# An Antibody Fv on a Histone-Fold Surface: A Study in Side-Chain Recognition

## The target face and the antibody that meets it

The target is a CBF/NF-Y/archaeal histone domain-containing protein from an unclassified Candidatus Phytoplasma; the sequence may be one domain of it. The binder is an antibody Fv, made of a heavy and a light variable domain. Structures and binding outcomes alike are computed here, not measured, and would need confirmation by experiment.

Target: MDDAIKSRFTYKIEVKTLEKEPRKDFMKFLVKNIYKNPISDDALNYLTQNVNDAIENDIMKCSNRTIETLVNDACINMCRNKHTQIEVQDLKEVCLSVLGFIPQ

Starting Fv: VH: QVQLQQPGAELVRPGASVKLSCKASGYTSTTAILNWFKQRPDQGLEWIGRIFPKNGTTHYNQKFKDKAILTVDRSSSTAYMQLSSLTSEDSAVYYCTRLEVDLDTDRLTEYWGQGTSVTVSS VL: DVVMTQTPLSLPVSLGDQASISCRSSQTSPDSKGNFPLHWYLQKPGQSPKLLIYKISNRASGVPDRFSGSGSGTDFTLKISRVEAEDLGVYFCSQITYNSITFGGGTKLEIK

This is the structural model for those sequences.
């Protein structure tokens, strides 16, 4: 990852909230580059679309720390559910815990 | 049918701590989240926090982050809320709730305990 | 922090009347799929609250069809088409956000 790419993600992490498209990129970056856990295509789509849309629709936009918590807890939940990758079920349960509801 | 058993009343002195229990009975293998609420006549219902019983993850209302600690004992199907440094402002009815979610249909079912009346008096 | 404002605070009715209770959120929570995490509860005298309506308009299990919820944006309404004695009590709206669950102050439905 070159320095220009790292600098953009570092800046986005320091901002309390992100707009919807940069937030999608941040979610992908967390899963693939920070936590480095396998994720199903359906689960990645759920995270970057349904969860991302719900965060945009939430009255108070989620902080980057909340998004980090979502991804981190999904990784833990994957292991507890004995999955070899993050599945949609893992994300839905984490959303219920972290957000208080399951995004549609 | 899930039932949530809470003790009816607790009388405690100012400055003490109390640990309120919430025991689930019935079928509890579905995806669920537990919430705790405080109700006073002059302040209505306030959310204290929630706990995910599968892994113990907690989220608190900022107002209660230094007042309440939520835990679960999965082996006994019992959730706990510890309230510390009690004052007269903590006199209230405290409810535990269990929100069950069907992940296939997203249907919600919510169970409420009967509440524990906490009285803080000298 | 969301503030939920309910009106009226007290709603006296005769049995068989229609009743209408309003809830206003201090913040907009648009949902691209038309759902909001806004719920209605009934607390009967001496009982714990019970979920009545979830996500604006969905009746919880066992709730009679005389109860209906509607609304959008910041304004939400619970309607009771024909009030029965078992409907008396305090009604609360609530809104769920990732950081909190916030309740309205309540509306007491009581006999004139």
């Amino acid at each position: 990852m070159d320095d220009a790419i790292k600098s953009r993600f570092t800046y986005k992490i320091e901002v309390k909230t992100l707009e919807k498209e940069p937030r999608k990129d941040f979610m992908k970056f967390l899963v693939k580059n920070i936590y480095k856990n396998p994720i199903s295509d359906d689960a990645l789509n759920y995270l970057t679309q349904n969860v991302n849309d719900a965060i945009e629709n939430d009255i108070m936009k989620c902080s980057n720390r909340t998004i980090e918590t979502l991804v981190n807890d999904a990784c833990i939940n994957m292991c507890r559910n004995k999955h070899t990758q993050i599945e949609v079920q893992d994300l839905k349960e984490v959303c219920l815990s972290v957000l208080g509801f399951i995004p549609q | 049918q899930v039932q949530l058993q809470q003790p009816g009343a607790e009388l405690v002195r100012p400055g003490a701590s109390v640990k309120l229990s919430c025991k689930a009975s019935g079928y509890t293998s579905t995806t669920a989240i537990l919430n705790w609420f405080k109700q006073r006549p002059d302040q209505g219902l306030e959310w204290i926090g929630r706990i995910f019983p599968k892994n113990g993850t907690t989220h608190y209302n900022q107002k209660f982050k230094d007042k309440a600690i939520l835990t679960v004992d999965r082996s006994s199907s019992t959730a706990y809320m510890q309230l510390s440094s009690l004052t007269s402002e903590d006199s209230a009815v405290y409810y535990c709730t269990r929100l069950e979610v069907d992940l296939d249909t997203d249907r919600l079912t919510e169970y409420w305990g009967q509440g524990t009346s906490v009285t803080v008096s000298s | 922090d969301v503030v939920m404002t309910q009106t009226p605070l007290s709603l006296p009715v005769s049995l068989g009347d229609q009743a209408s209770i309003s809830c206003r959120s201090s913040q907009t929570s648009p949902d691209s799929k038309g759902n909001f995490p806004l719920h209605w509860y009934l607390q009967k005298p001496g009982q714990s609250p019970k979920l009545l309506i979830y996500k604006i308009s969905n009746r919880a299990s066992g709730v009679p069809d005389r109860f209906s919820g509607s609304g959008s944006g910041t304004d939400f309404t619970l309607k009771i088409s024909r009030v029965e004695a078992e409907d008396l009590g305090v009604y609360f709206c609530s809104q769920i956000t990732y950081n909190s669950i916030t309740f309205g102050g309540g509306t007491k439905l009581e006999i004139k």

Residues are numbered sequentially along each chain. The prefixes H: and L: mark the binder's heavy and light chains; residues without a prefix belong to the target.

The site combined helical surface with loops. The heavy chain lay over a helix carrying Q89, K92, E93, L96 and S97, and reached R80 and N81 nearby. The light chain covered N57 to C62 and the loop beginning at G100. The surface was therefore mixed: charged at E93, K92 and R80, greasy at L96, I59 and I102.

## Heavy-chain position 50 and the light-chain L3 loop

The first step combined H:R50K/L:P30A/L:I96N. It was predicted to diminish binding greatly, so the parent sequence stayed unchanged. H:R50, in CDR-H2, had bonded to the backbone of S97 and V98; L:P30, in CDR-L1, had used its own backbone to reach N57; L:I96, in CDR-L3, had packed on G100. The variant's placement was too uncertain to read new contacts. Polar asparagine probably suited the apolar L:I96 position poorly, but the three effects cannot be separated.

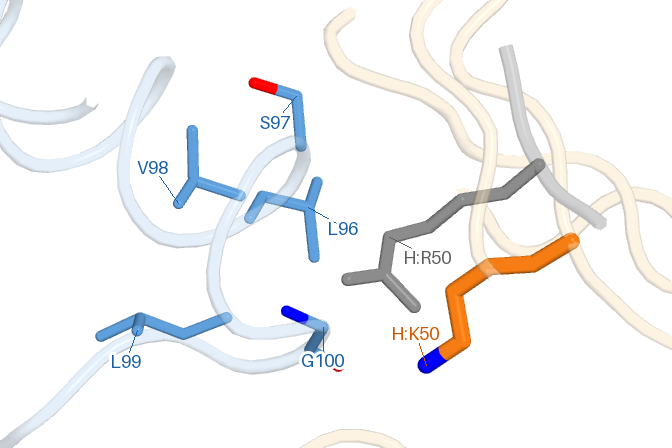
H:R50K near target L96, S97, V98, L99 and G100, with the old side chain gray, the new one orange and the target residues blue. Only one of the repeated predictions is pictured each time, with dashes for its possible hydrogen bonds; only those that persist from model to model count as bonds in the text.

The next step, H:T31K/H:R50S/L:Y98L, was expected to hurt binding badly, and the parent sequence was kept. H:T31, in CDR-H1, had bonded to E93. L:Y98, in CDR-L3, had packed on C62, T66 and L99, with a side-chain hydrogen bond to T66 and a backbone one to D58. Leucine could keep the grease but not the side-chain hydrogen bond, a possible part of the loss. No reliable new contacts could be assigned.

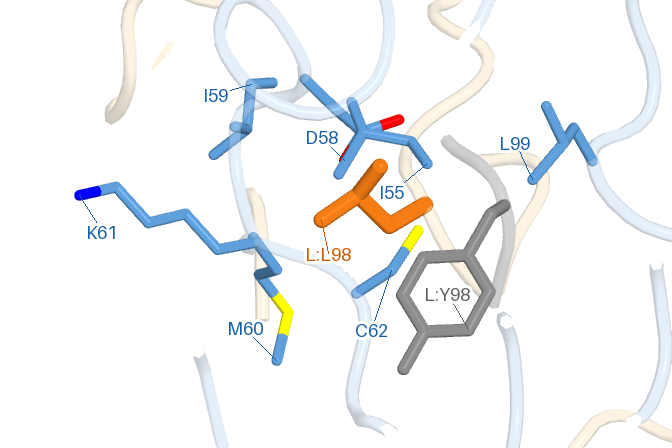
L:Y98L laid onto the earlier design's pose, near target I55, D58, I59, M60, K61, C62 and L99.

L:I96T was then tested alone. A large drop in binding was predicted, and the parent sequence remained in place. The isoleucine had packed on G100; the threonine variant gave no dependable interface. With no other mutation to blame, the likely problem was replacing an apolar side chain with a smaller, more polar one.

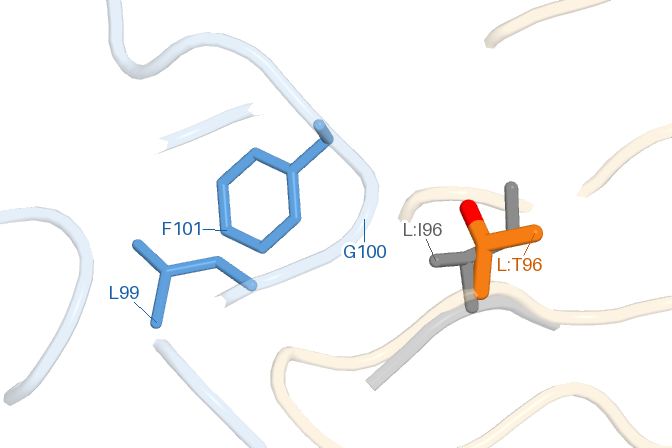
L:I96T laid onto the earlier design's pose, near target L99, G100 and F101.

H:D106I/L:Y98H followed. This pair, too, was expected to hurt strongly and was not carried forward. H:D106, in CDR-H3, had bonded to Q104, while L:Y98 held its contacts around D58 and T66. Isoleucine gave up the aspartate's polar group and histidine exchanged one polar aromatic ring for another. Without a trustworthy placement, the contacts could not show which change mattered.

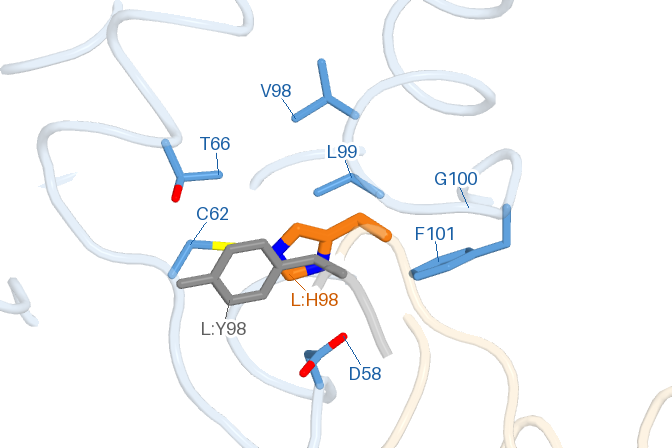
L:Y98H laid onto the earlier design's pose, near target D58, C62, T66, V98, L99, G100 and F101.

## The first heavy-chain loops and the L1 and L3 loops

The mutations H:I33T/H:F52G/L:S32F came next, and a severe loss of binding was predicted; the parent sequence stood. H:I33, in CDR-H1, had packed on L96 and S97, and H:F52, in CDR-H2, on E93 and S97. L:S32, in CDR-L1, had no steady target contact. Threonine and glycine both reduced apolar surface over the helix, a plausible cause, although the new arrangement was unresolved and the phenylalanine may have contributed.

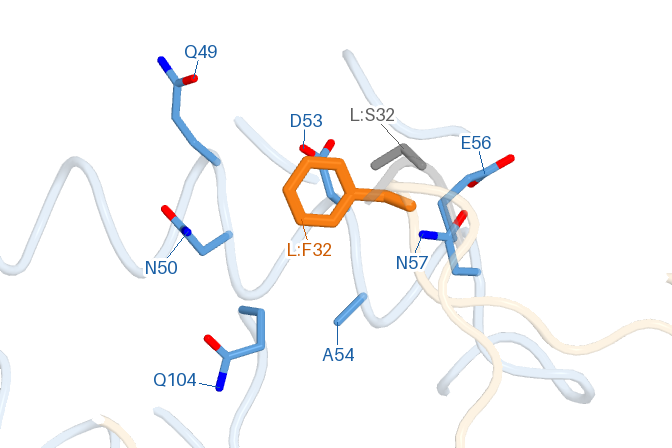
L:S32F laid onto the earlier design's pose, near target Q49, N50, D53, A54, E56, N57 and Q104.

In the following step, H:T31P/H:T57A/L:Y98I was predicted to diminish binding by a wide margin, leaving the parent sequence as before. H:T31 had bonded to E93, H:T57, in CDR-H2, had only grazed D73 and S97, and L:Y98 had joined packing to hydrogen bonding. Isoleucine, like leucine, could not replace the tyrosine's side-chain hydrogen bond. That may have contributed, but the combination assigned no individual blame.

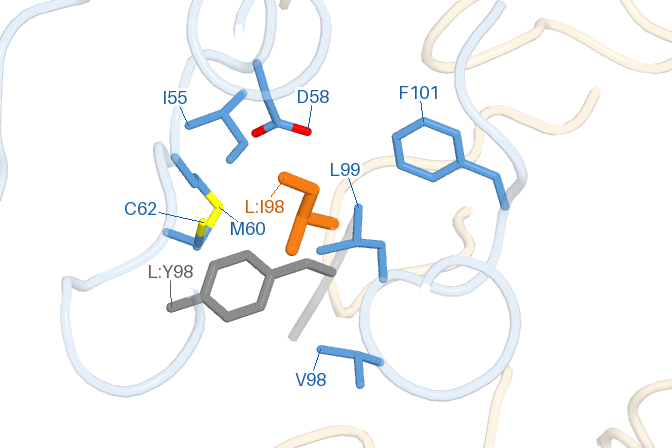
L:Y98I near target I55, D58, M60, C62, V98, L99 and F101.

H:T31K returned, now paired with L:S29V. Binding was expected to suffer heavily, and the parent sequence did not change. H:T31 faced E93, and L:S29, in CDR-L1, packed on I59. A positive lysine near negative E93 and an apolar valine near I59 both look reasonable on simple chemistry, so the known contacts do not explain the result.

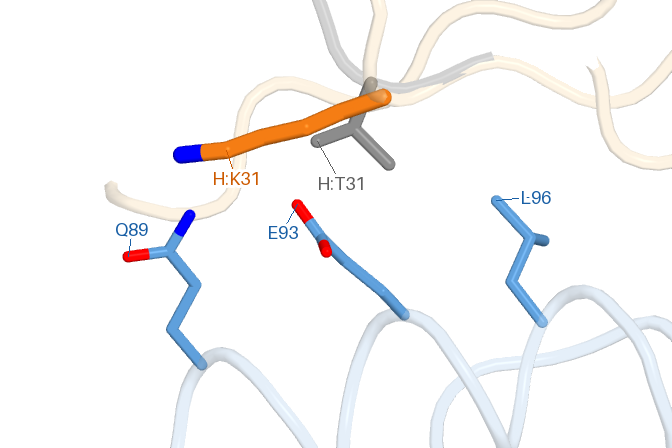
H:T31K laid onto the earlier design's pose, near target Q89, E93 and L96.

With H:L103F/L:Y98H, the prediction was again a large loss, and neither mutation was retained. Here the new contacts could be read. H:F103, in CDR-H3, packed on Q89, K92 and E93 but lost the leucine's backbone hydrogen bond to K92. L:H98 kept its backbone bond to D58, added a side-chain bond there, and packed on M60, C62 and L99. Elsewhere, H:R50 lost packing on S97 and H:H59 on V98. These losses may have mattered, but they hardly account for so large a change.

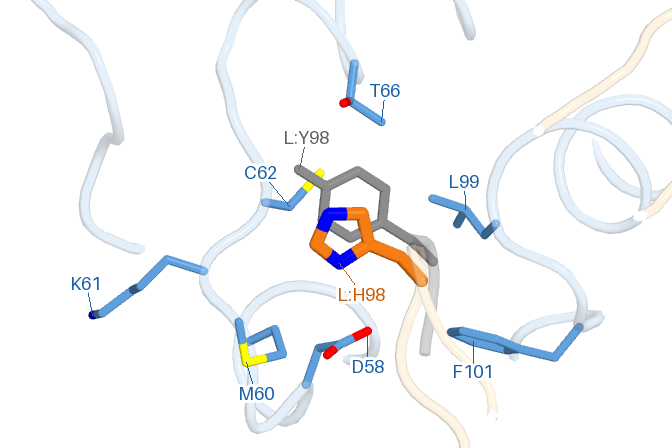
L:Y98H near target D58, M60, K61, C62, T66, L99 and F101.

## An acidic helix face and the tip of H3

H:T57R was made alone. It was predicted to boost binding and became the new parent sequence. Threonine had only brushed D73 and S97; arginine packed on T69 and formed a salt bridge with D73. Some packing by H:R50 and H:F52 was lost. The simplest inference is that a long, positive side chain suited this acidic spot.

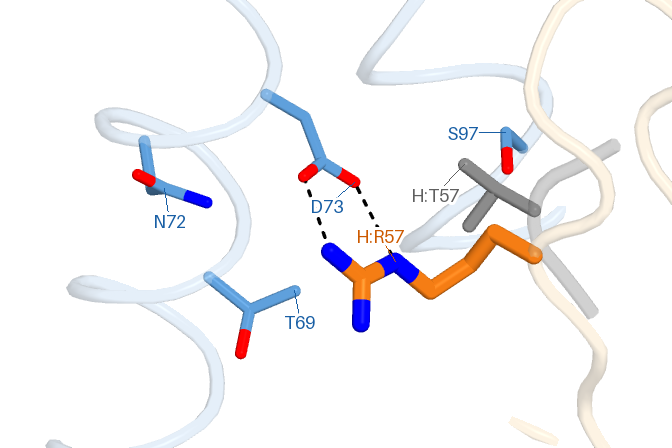
H:T57R near target T69, N72, D73 and S97.

The next mutations were H:D106R/L:K33R. A pronounced loss was predicted, and the parent sequence, with H:R57, was retained. In that parent, H:D106 made a salt bridge with K92 and bonded to Q104, while L:K33, in CDR-L1, paired with D53. Arginine at H:106 placed positive charge near positive K92, a likely liability. L:K33R preserved charge, but its separate effect was unknown and the new placement was unclear.

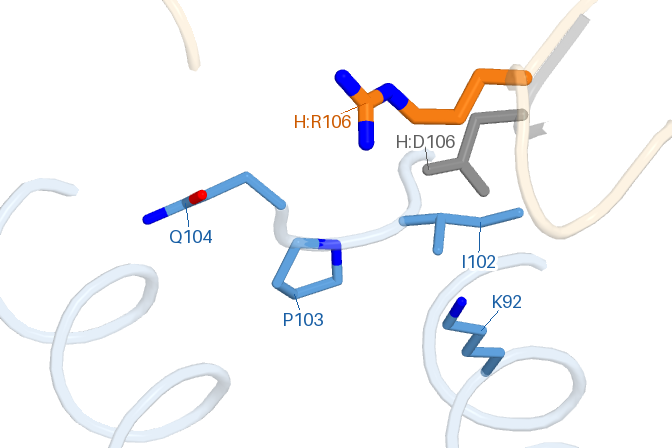
H:D106R near target K92, I102, P103 and Q104.

H:D106L/L:P37Q was tried next. The pair was expected to help, and both mutations entered the parent sequence. H:L106 exchanged the aspartate's polar contacts for packing on I102 and Q104. L:Q37, in CDR-L1, still packed on F101, as proline had. Other gains included a bond from H:K54 to N77 and one from L:S29 to the backbone of N57. Apolar packing against I102 may have compensated for the lost salt bridge, though the pair shared the result.

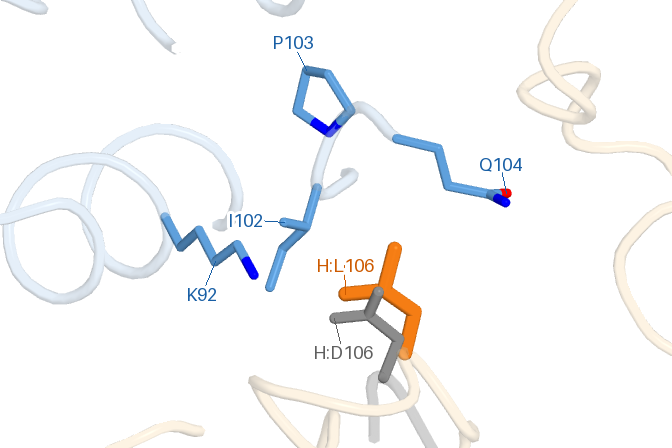
H:D106L near target K92, I102, P103 and Q104.

## The H1 core and the light-chain edge

H:I33V/H:N55G/L:S29L was predicted to weaken binding greatly, so the parent sequence was unchanged. H:I33 had packed on L96; H:N55, in CDR-H2, had lightly touched D73 and R80; L:S29 had bonded to the backbone of N57. Leucine could not make that side-chain hydrogen bond, one possible cost. Valine also offered less apolar surface than isoleucine, but the uncertain pose could not divide the blame.

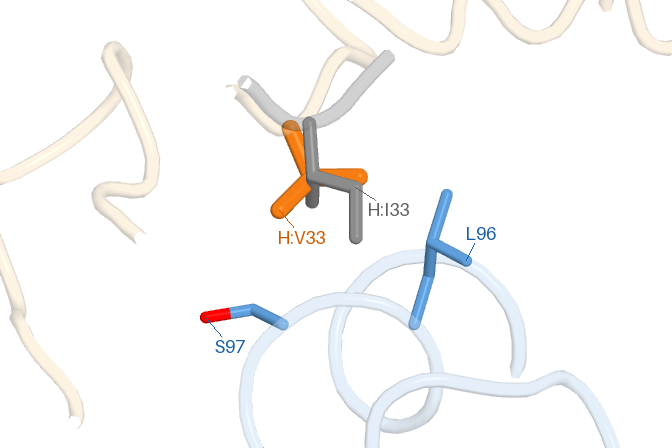
H:I33V laid onto the earlier design's pose, near target L96 and S97.

L:P30R then stood alone. It was expected to hurt binding severely, and proline was kept. Proline had lightly touched N57; arginine made a backbone-to-backbone hydrogen bond with it. Yet bonds from H:K54 to N77 and from L:K55 to Q104 disappeared. Losing those polar contacts may have contributed, but the contacts alone do not explain the size of the drop.

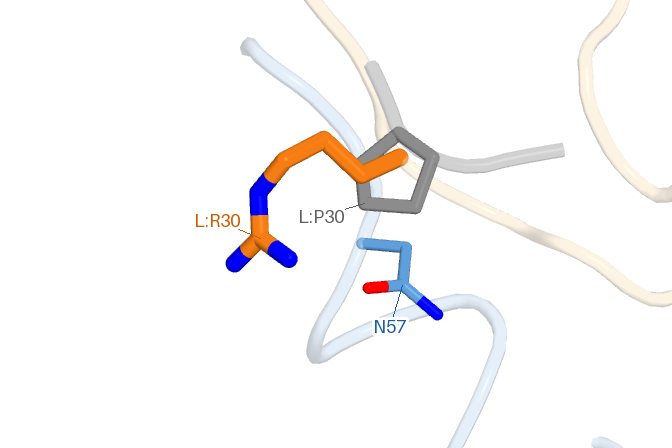
L:P30R near target N57.

Next came H:T31P/H:L99R/L:Y98H. The trio was predicted to improve binding and was carried forward as the new parent sequence. H:P31 still packed on E93, and H:R99, in CDR-H3, only skimmed L96 and G100. L:H98 kept its backbone bond to D58 and added side-chain bonds to D58 and the backbone of M60, while losing tyrosine's packing on T66. Histidine's polarity may have suited this edge, but it had also appeared in losing combinations, and the gain belonged to all three mutations together.

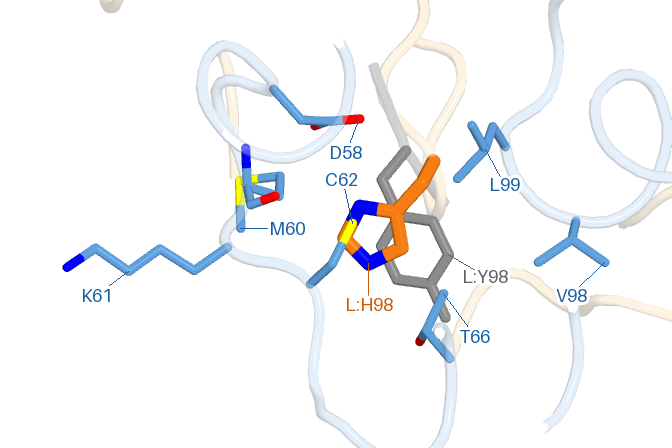
L:Y98H near target D58, M60, K61, C62, T66, V98 and L99.

## The H2 loop and its neighbors

H:K54D/L:N99T was expected to hurt binding, and the parent sequence was maintained. H:K54, in CDR-H2, had bonded to N77 and N81, made a backbone bond to R80, and formed a salt bridge with E93. Aspartate only skimmed R80. Reversing the charge near E93 probably explains part of the loss; L:T99, in CDR-L3, also lost asparagine's packing on M60.

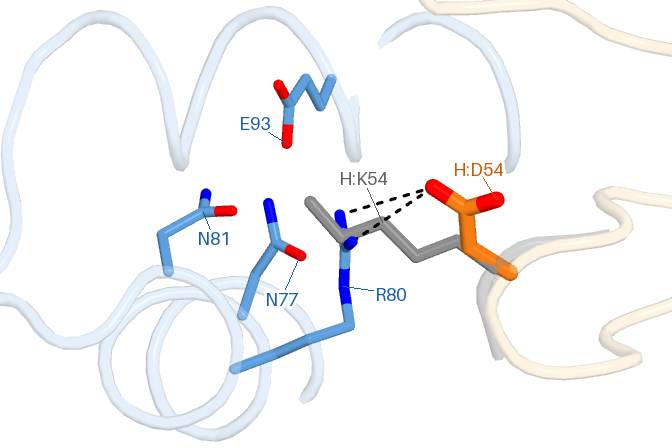
H:K54D near target N77, R80, N81 and E93.

H:H59V, a single mutation in CDR-H2, was predicted to leave binding essentially unchanged, and histidine stayed. Its side-chain bond to the backbone of S97 gave way to a light touch from valine, and L:N99 lost packing on M60. The histidine bond therefore seemed to add little to predicted binding.

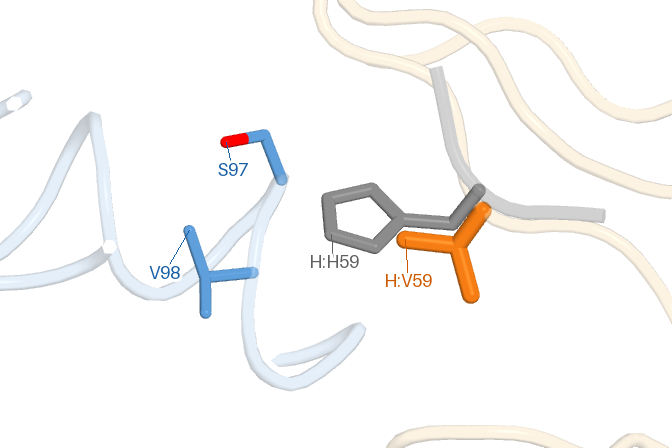
H:H59V near target S97 and V98.

H:F52Y/L:G34M/L:F36W was then predicted to diminish binding, and the parent sequence was kept. H:Y52 still packed on E93 and S97. L:M34, in CDR-L1, gained packing on N57, but L:W36 lost phenylalanine's contact with I59. The L:K33 salt bridge with D53 and L:N35's packing on F101 and P103 also vanished. Disruption of this light-chain edge may explain the loss better than the conserved H:52 contacts do.

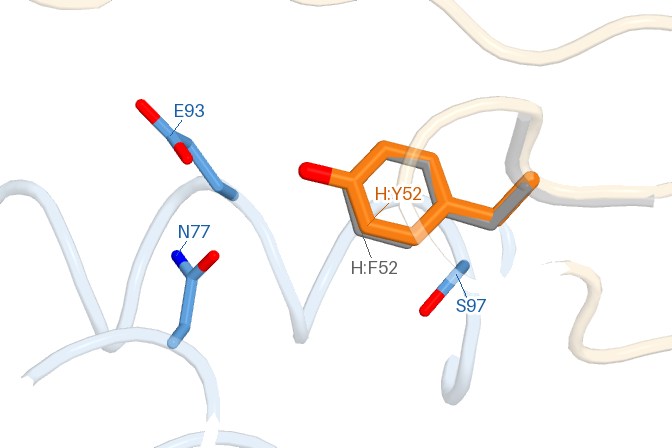
H:F52Y near target N77, E93 and S97.

## The complete interface

The best design was the parent sequence carrying H:T31P, H:T57R, H:L99R, H:D106L, L:P37Q and L:Y98H. Its binding was predicted to be far better than that of the starting Fv, with a confidently modelled interface.

Final Fv: VH: QVQLQQPGAELVRPGASVKLSCKASGYTSTPAILNWFKQRPDQGLEWIGRIFPKNGRTHYNQKFKDKAILTVDRSSSTAYMQLSSLTSEDSAVYYCTRREVDLDTLRLTEYWGQGTSVTVSS VL: DVVMTQTPLSLPVSLGDQASISCRSSQTSPDSKGNFQLHWYLQKPGQSPKLLIYKISNRASGVPDRFSGSGSGTDFTLKISRVEAEDLGVYFCSQITHNSITFGGGTKLEIK

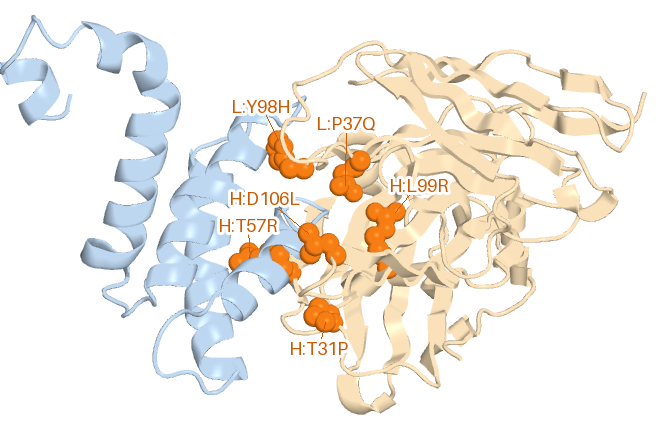
The whole final complex, with the target pale blue, the binder pale orange and the side chains that differ from the start shown as orange spheres.

## What this target wants from a binder

The predictions favor matching each patch's chemistry. The clearest single lesson is a long, positive side chain at H:57, near D73. A positive residue at H:54 also fits E93, whereas aspartate there was unfavorable in a pair. Over L96 and S97, apolar H:I33 and aromatic H:F52 are sensible to retain, although their replacements were never tested alone.

At the loop end, L:96 should stay apolar beside G100: threonine alone was predicted to be costly. H:106 can use leucine against I102, but isoleucine and arginine each appeared in losing pairs, so apolar character alone is no guarantee. At L:98, a polar aromatic residue suits the D58 to M60 edge better than a purely aliphatic one on present evidence; histidine's mixed record makes its context important.

Arginine at L:30 is best avoided, even though it can still bond to N57. H:59 appears tolerant, and H:31 remains uncertain because proline occurred in both favorable and unfavorable combinations. The predictions favor keeping the supporting light-chain contacts with D53, I59 and F101 while improving the charged and apolar patches around them.